Side-chain preferences of a nanobody against a CGCGG family rSAM-modified RiPP protein

The site on this CGCGG family rSAM-modified RiPP protein poses a mixed chemical problem. It offers a strand with backbone groups available for hydrogen bonding, a few nonpolar side chains, and neighboring loops that carry both positive and negative charges. A binder has to fit this surface while compensating the polar groups for the water it displaces. All structures and binding outcomes described here are computed, and none is measured.

Target sequence: MASVSHNDAEPITDRMHDNSWSANLEKPHHADDSTLVIEQAIDAIDHTESGNHVNLVTHGDHGHPREYLFGALADEYGGDIEWSYVEQCGCGGHVTRVHV

Starting nanobody sequence: QVQLVETGGGLVQPGGSLRLSCTASGFTFDDYAMNWVRQAPGKGLEWLSGIFGYGGGPYYADSVKGRFTISRDNAKNTLYLQMNSLQPDDTAVYFCAKDLEDNGISIGTTEHLIWGQGTQVTVSS

Modelled complex:
């Protein structure tokens, strides 16, 4: 498994996803740690097989993901992935869909 | 050990509504994404919907989006599926399903799910 962030953060998943999926980045421990959200977002993308997408469901306490996440994704992947903002769910979390 | 018990199925006329319930035990319900899947007569399993324990989603297959609503009550260890505008091709056994992984919902697939015994829904005049 390639780590593009070079960090030791706990991974969000222990398997390669060979279908599209949604990753839960709005657990209570995400509320206090936007760095963990970014690190696990990258881990989720890295564990998504090419041709699929992953929905990054980020904790609402960090605000809209364009404010902190989109720049980090652009830095990590450049033009190799595409993403779009989908919605804010009723739970208050924000959904970013990343196409791998 | 893991137990998922679905109730609320039955016979309903086209255009009707049903609410399915699923009572869970044998695991920390709040920690896991929960799903509904169905199996129509002579068909394979079809993933319908999923919801995270504390947040995001819900997510729906295109075939049910706008008609079905997944919800959960963590205090009661219970998952729900409100089904509206039912049609004959919704006839199936409906299963409550637990994901083996607590951090994700696999969209459009039934891999990595543990299912209950199911409840029959029949939509017929």
């Amino acid at each position: 498994m390639a780590s593009v962030s070079h960090n030791d953060a706990e991974p969000i998943t222990d398997r390669m996803h060979d279908n599209s999926w949604s990753a839960n980045l709005e657990k209570p421990h995400h509320a206090d740690d936007s760095t963990l959200v970014i690190e696990q977002a990258i881990d989720a993308i890295d564990h998504t097989e090419s041709g699929n997408h992953v929905n990054l469901v980020t904790h609402g306490d960090h605000g809209h993901p364009r404010e902190y996440l989109f720049g980090a994704l652009a830095d990590e992947y450049g033009g190799d992935i595409e993403w779009s903002y989908v919605e804010q769910c009723g739970c208050g979390g924000h959904v970013t869909r990343v196409h791998v | 050990q893991v137990q998922l018990v679905e109730t609320g199925g039955g016979l309903v006329q086209p255009g009707g509504s049903l609410r399915l319930s699923c009572t869970a035990s044998g695991f920390t319900f709040d920690d896991y994404a929960m799903n509904w899947v169905r199996q129509a007569p002579g068909k394979g399993l079809e993933w319908l919907s999923g919801i995270f324990g504390y947040g995001g989603g819900p997510y729906y297959a295109d075939s049910v989006k706008g008609r079905f609503t997944i919800s959960r009550d963590n205090a009661k260890n219970t998952l729900y599926l409100q089904m509206n505008s039912l049609q004959p091709d919704d006839t199936a056994v409906y299963f409550c399903a637990k994901d083996l992984e607590d951090n994700g919902i696999s969209i459009g697939t039934t891999e990595h799910l543990i299912w209950g015994q199911g409840t029959q829904v029949t939509v017929s005049s």

Residues are numbered sequentially along each chain, without an antibody numbering scheme. Swaps are always in the binder, and each round is built on and compared with the best design so far, called the reference. In the starting model, the binder's CDR3 runs along the target strand, with N103, I105 and I107 pairing backbone to backbone with target N24, S22 and S20, respectively. From CDR2, F52 and Y59 lie against the same strand.

Round 1 tests I105Q/H112Y, and next to the reference this variant is predicted to bind worse. Both positions are in CDR3: I105 pairs with the backbone of target S22, while H112 rests against target R15 and hydrogen-bonds to it. The variant has no reliable bound model. Glutamine could in principle keep the backbone bond, and tyrosine needs more room than histidine, but the effects of the two swaps cannot be separated.

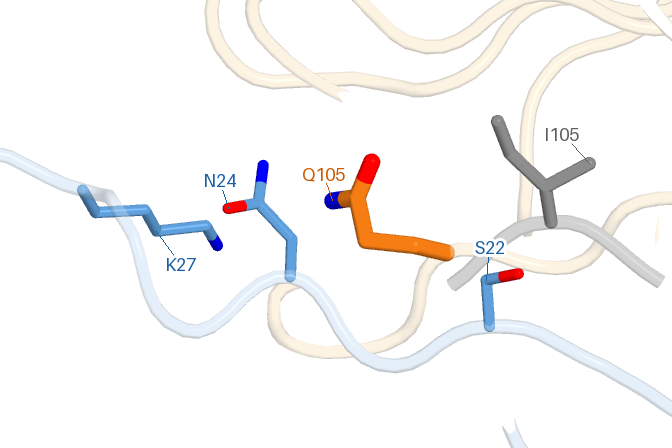
I105Q is shown with target S22, N24 and K27, with the old side chain in gray, the new one in orange and target residues in blue. Throughout, dashed lines are the polar contacts of just the one model drawn; some don't hold up in repeat predictions, and the text doesn't count them.

In round 2, variant E101Y/G104V behaves in the calculation as a compromised binder. In the reference CDR3, E101 hydrogen-bonds to target T13 and forms a salt bridge with target R15, although it also lies near the like charge of target D14. G104 only grazes target W21 and S22. The swaps remove a charge and add bulk at both positions, and with the variant's placement uncertain, neither can be blamed alone.

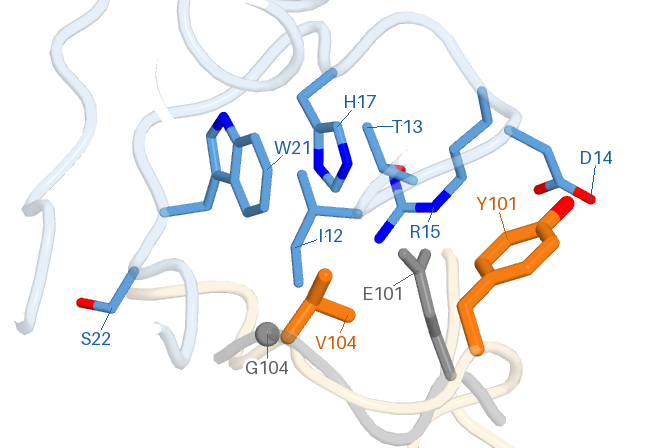
E101Y/G104V is shown with target T13, D14, R15, H17, W21 and S22.

In round 3, variant F52E/H112A is annotated as lowering predicted affinity. The F52 ring covers target S22, A23, N24 and V57, a patch where glutamate would probably be costly to bury. Alanine at 112 also removes the side chain that engages target R15. Either change could contribute, and no dependable complex emerges to distinguish them.

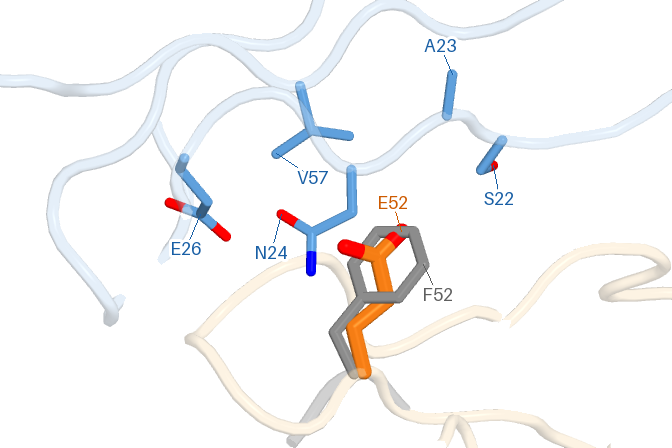
F52E, laid onto the reference pose, is shown with target S22, A23, N24, E26 and V57.

Round 4 tests F52Y/G104Q, which is predicted to bind less well than the reference. Tyrosine adds a hydroxyl to the ring lying over the target strand, and glutamine puts a long polar side chain where glycine skims target W21 and S22. Crowding or an unsatisfied polar group is conceivable, but the variant is too uncertainly placed to show either.

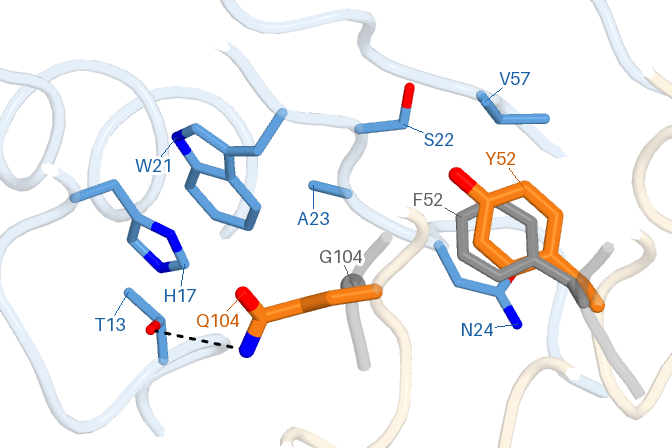
F52Y/G104Q is shown with target H17, W21, S22, A23, N24 and V57.

In round 5, variant E101Y/T109G is modelled as a compromised binder. Tyrosine again gives up the charge that pairs with target R15, while glycine removes the CDR3 side chain that leans on target N19. The new contacts cannot be established. E101Y is shared with round 2, which casts suspicion on it without isolating it.

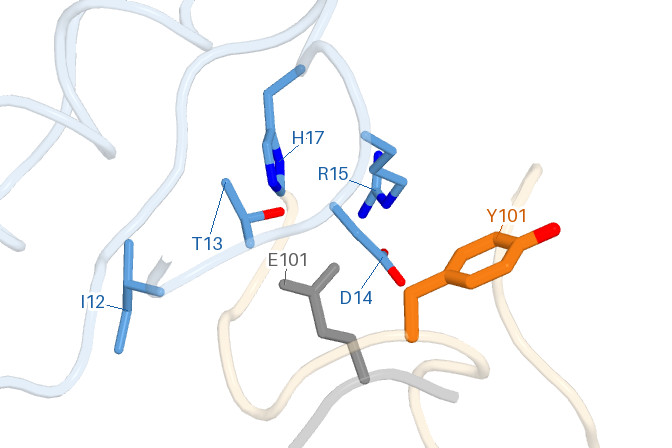
E101Y is shown with target I12, T13, D14, R15 and H17.

In round 6, variant D102Y is classed as affinity-lowering in the prediction. D102, in CDR3, forms a salt bridge with target K27, and with tyrosine in its place the nanobody finds no well-defined position on the target. The effect belongs to this single swap, although it could reflect either the lost charge or the bulk of the ring.

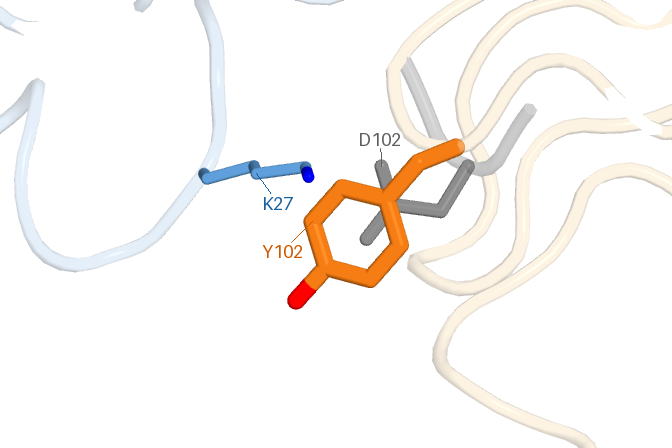
D102Y is shown with target K27.

Round 7 tests E101N/N103Y, and its expected binding is weaker than that of the reference. Besides pairing with the strand, N103 nestles against target I12 and hydrogen-bonds to that residue's backbone and to target K27. Tyrosine is unlikely to reproduce the geometry of this compact amide, and asparagine at 101 cannot form a salt bridge with target R15. Both explanations are inferences, since the variant yields no trustworthy complex.

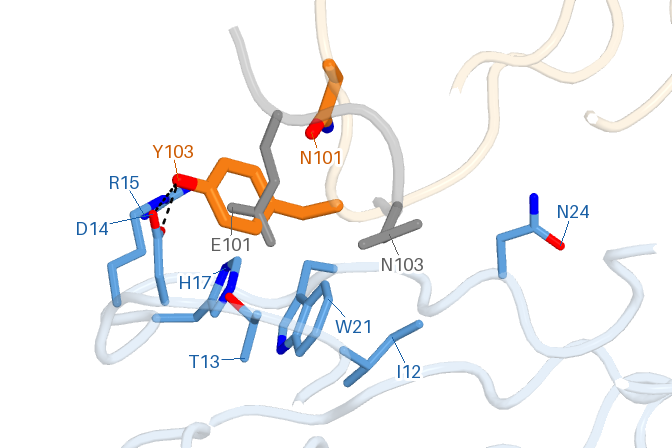
E101N/N103Y is shown with target I12, T13, D14, R15, W21 and N24.

In round 8, variant E101H/N103V behaves computationally as an impaired binder. Valine is much smaller than tyrosine but has no side-chain group able to hydrogen-bond with target I12 or K27. Histidine at 101 removes the negative charge beside target R15. The bound arrangement is again unresolved, and because both N103 variants also alter 101, the case for asparagine remains indirect.

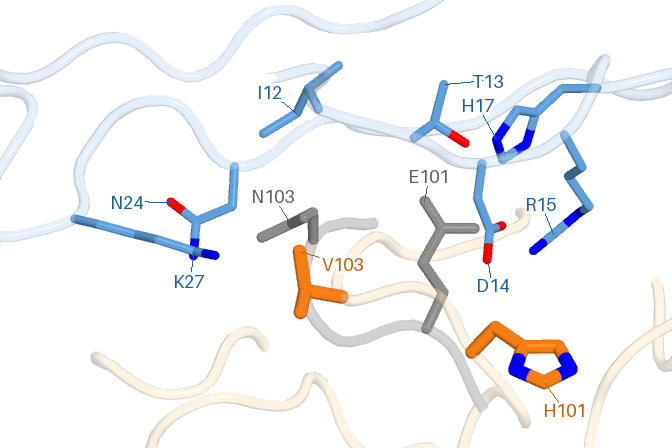
E101H/N103V is shown with target I12, T13, D14, R15, N24 and K27.

In round 9, variant G104K/H112A is annotated as reducing computed affinity. Lysine brings a long, charged side chain to the position beside target W21, and alanine forfeits the histidine contacts with target R15. The variant cannot be placed with confidence, so the share of each swap is unknown. The starting design is still the reference.

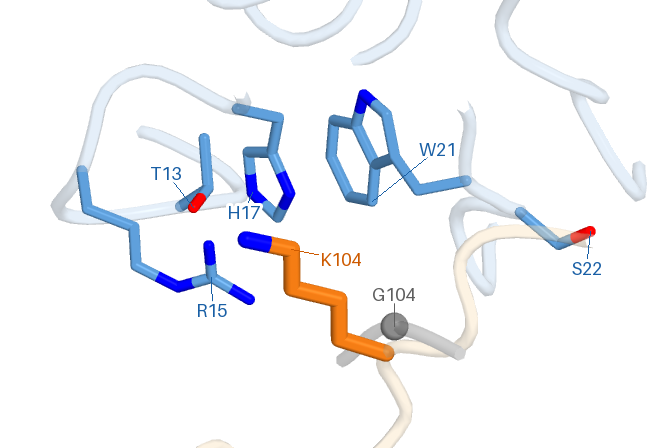
G104K, laid onto the reference pose, is shown with target T13, R15, H17, W21 and S22.

Round 10 tests D102S, which is predicted to bind about as well as the reference. The salt bridge with target K27 disappears, but S102 hydrogen-bonds to the same lysine through its backbone. The charge at 102 therefore appears dispensable here, which suggests that the difficulty with tyrosine in round 6 lies in its size or shape. The swap is not carried forward.

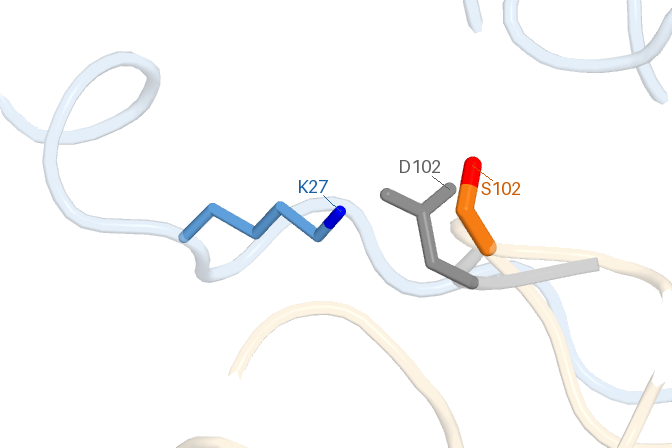
D102S is shown with target K27.

In round 11, variant G57A/T109G is modelled as an improved binder. In CDR2, G57 brushes target C89, and the added methyl group extends this light contact to target E26 and C91. In CDR3, G109 keeps only a trace of the threonine's contact with target N19, and binder S106 loses its hydrogen bond to target R15. These contacts do not readily explain the gain, which may instead involve loop conformation. Both swaps enter the reference.

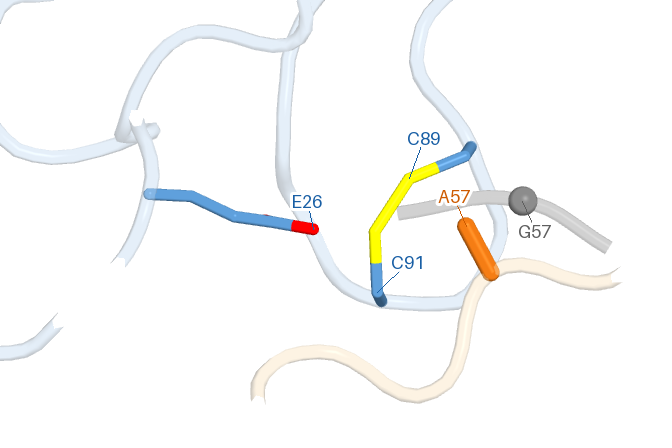
G57A is shown with target E26, C89 and C91.

In round 12, variant G55L/E101Y is annotated as strongly lowering predicted affinity. Binder G55, in CDR2, sits just within reach of target E26 and C91, where leucine may lack room or restrict the backbone. Tyrosine replaces a glutamate that here bonds with target T13, R15 and the backbone of target D14. No credible bound structure results. Every variant containing E101Y has fared poorly, though always with a second swap present.

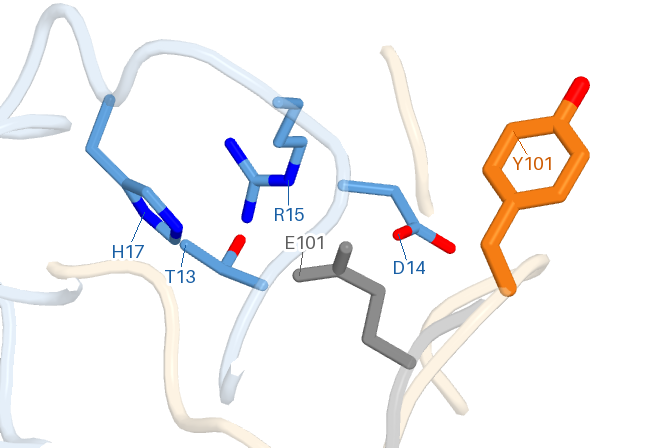
E101Y, laid onto the reference pose, is shown with target T13, D14, R15 and H17.

Round 13 tests D102L/G109L, and next to the reference it is predicted to bind far worse. D102 holds target K27 through a salt bridge and a backbone hydrogen bond, and leucine would present a nonpolar surface to that charged partner. The other leucine adds bulk near target N19 and removes the flexibility of glycine. The variant's contacts are undetermined, and either swap may be responsible.

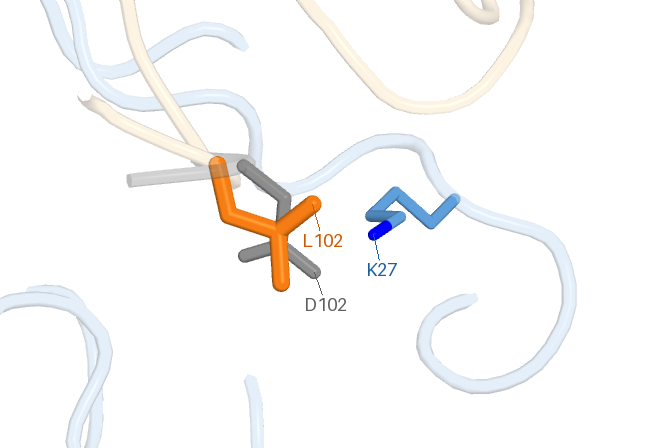
D102L is shown with target K27.

In round 14, variant E101D/G104V behaves in the calculation as a greatly improved binder. Where glycine makes only glancing contact, V104 sits against the rings of target H17 and W21, a suitable setting for a compact nonpolar group. The shorter D101 has no persistent target contact, giving up the bonds to target T13, D14 and R15 but also escaping the like charge of D14.

Elsewhere, binder D102 gains a backbone hydrogen bond to target N24 and closer packing with target K27, and binder E111 no longer lies near the like charge of target D18. Binder Y59 trades a hydrogen bond to target S22 for contact with target N55, while binder H112 ceases to rest on target R15. Valine packing and reduced repulsion are both plausible causes. G104V also appears in round 2, so its presence in a poorly ranked pair is evidently no verdict on the swap itself. Both swaps are carried forward.

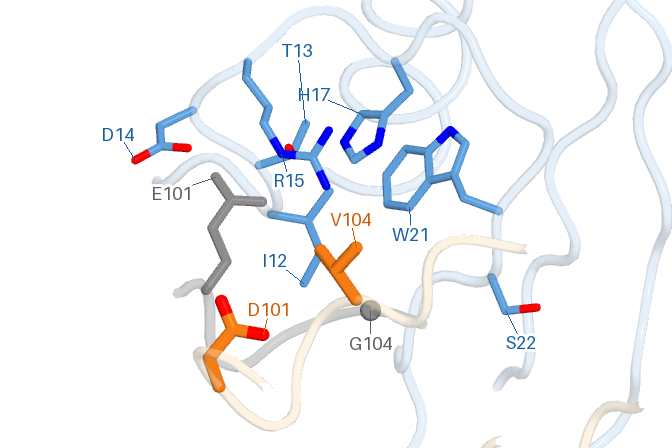
E101D/G104V is shown with target T13, D14, R15, H17, W21 and S22.

In round 15, variant A57H/D101E is classed as sharply affinity-lowering in the prediction. Binder A57 now contacts target V57, and histidine extends this to target C89 and C91. E101 recovers hydrogen bonds to target T13 and the backbone of target D14, along with the unfavorable approach to that aspartate's charge. Binder D102 and N103 gain some contacts, but both lose hydrogen bonds to target K27, and N103 loses its backbone pairing with target N24. The added contacts may thus come at the expense of how CDR3 is seated, with either swap a possible cause.

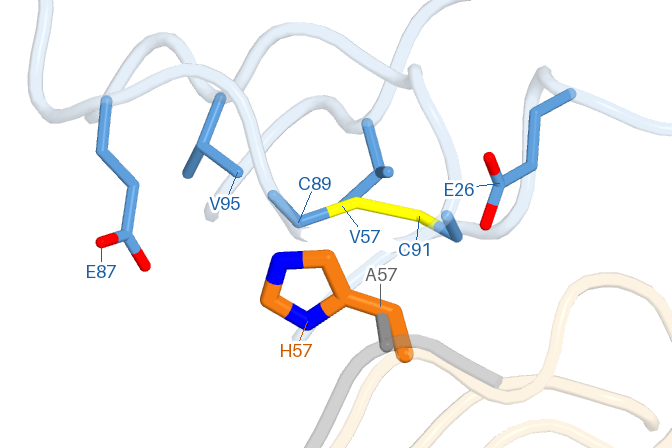
A57H is shown with target E26, V57, E87, C89, C91 and V95.

Round 16 tests Y59A, which is predicted to bind better than the reference. The CDR2 tyrosine lies against target S22 and N55, whereas alanine scarcely reaches S22. Binder A57 gains packing with target C89, while binder Y54 and D102 lose backbone hydrogen bonds to target N24 and K27, respectively. Removing the ring may let CDR2 settle more comfortably, although the contacts alone do not account for the improvement. Y59A joins the reference.

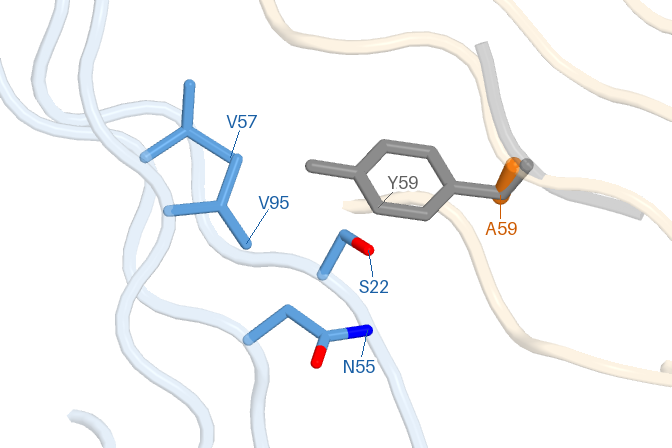
Y59A is shown with target S22, N55, V57 and V95.

In round 17, variant F52I is modelled as a severely compromised binder. F52 spreads over target S22, A23 and N24, and with isoleucine there the complex is no longer reliably defined. This round isolates position 52, unlike rounds 3 and 4. Hydrophobicity alone seems insufficient, and the broad, flat face of phenylalanine is probably what suits this stretch of strand.

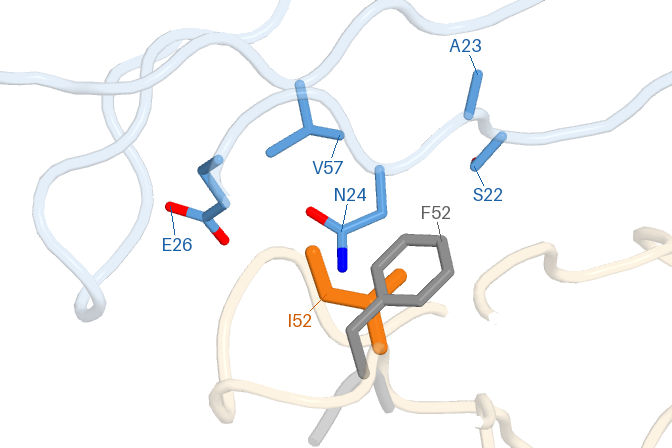
F52I is shown with target S22, A23, N24, E26 and V57.

In round 18, variant I107D is annotated as roughly preserving predicted affinity. Aspartate loses the isoleucine's contact with target W21 but still touches target S20 and keeps the main-chain hydrogen bonds to target N19 and S20. Binder Y54 and D102 regain the bonds lost in round 16, and binder A57 loses its packing with target C89. Tolerance of so different a side chain suggests that position 107 acts mainly through its backbone. The reference keeps isoleucine.

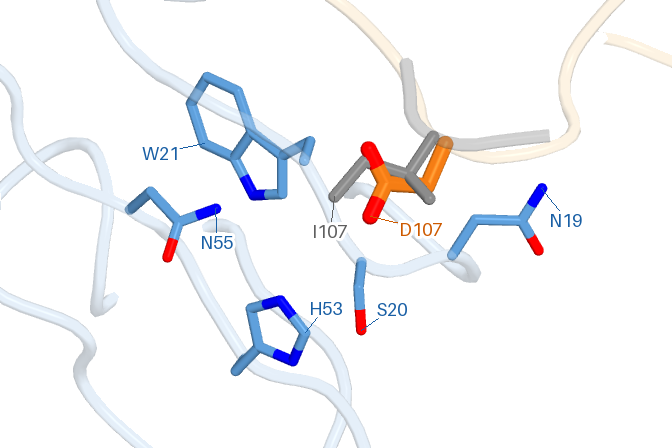
I107D is shown with target N19, S20, W21, H53 and N55.

Round 19 tests D102E/S106T, and its computed binding is far weaker than that of the reference. D102 hydrogen-bonds to target N24 through both backbone and side chain and lies against target K27. E102, longer by a methylene group, loses all of this and merely skims target I12. T106, like serine, has only faint contact with target R15, N19, S20 and W21. Binder Y54 and G56 gain backbone hydrogen bonds to target N24 and E26, but binder D101 comes near the like charge of target D14. The contacts point toward excess length at 102, although that swap is not tested alone.

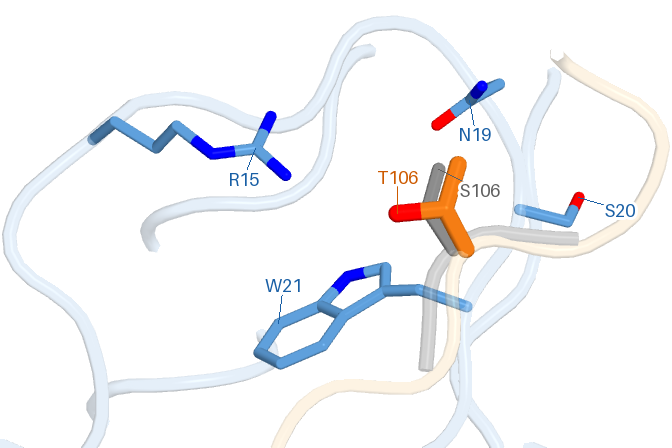
S106T is shown with target R15, N19, S20 and W21.

The best design overall is the variant from round 16, which carries G57A/Y59A/E101D/G104V/T109G relative to the start. It is predicted to bind far better than the starting nanobody, and its interface is modelled with confidence.

Final nanobody sequence: QVQLVETGGGLVQPGGSLRLSCTASGFTFDDYAMNWVRQAPGKGLEWLSGIFGYGGAPAYADSVKGRFTISRDNAKNTLYLQMNSLQPDDTAVYFCAKDLDDNVISIGGTEHLIWGQGTQVTVSS

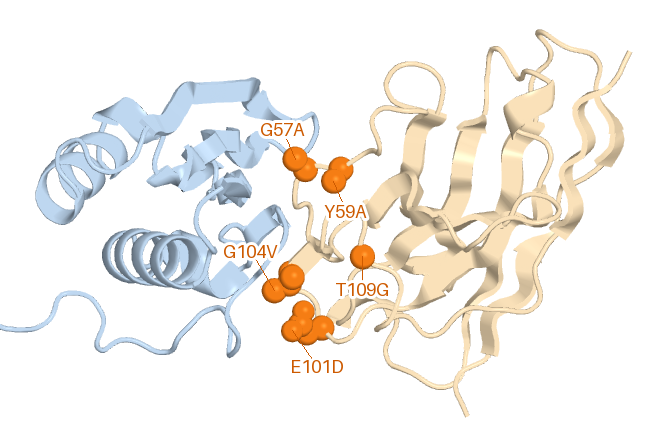
The whole final complex is shown with the target in pale blue, the binder in pale orange and the side chains that differ from the start as orange spheres.

For this target, the predictions favor a CDR3 that pairs through its backbone at 103, 105 and 107 with target N24, S22 and S20, together with a CDR2 phenylalanine at 52 lying across target S22 to N24. Position 102 is best served by a short polar residue near target N24 and K27, with aspartate and serine comparable in the starting background. Asparagine at 103 links target I12 and K27, and valine at 104 meets target H17 and W21, although the evidence for both comes from paired swaps. The side chain at 107 appears more permissive.

Around this core, binder Y54 rests against target P28, and the predictions favor small residues: alanine at 59 and, each as part of a pair, alanine at 57 against target V57 and C89, aspartate at 101 and glycine at 109. They disfavor replacing F52 or enlarging the side chain at 102 and, less conclusively, placing bulky residues at 55, 57 or 101 or replacing N103 or H112. Across the series, a well-seated strand pairing with closely fitting side chains appears to matter more than additional contacts or salt bridges.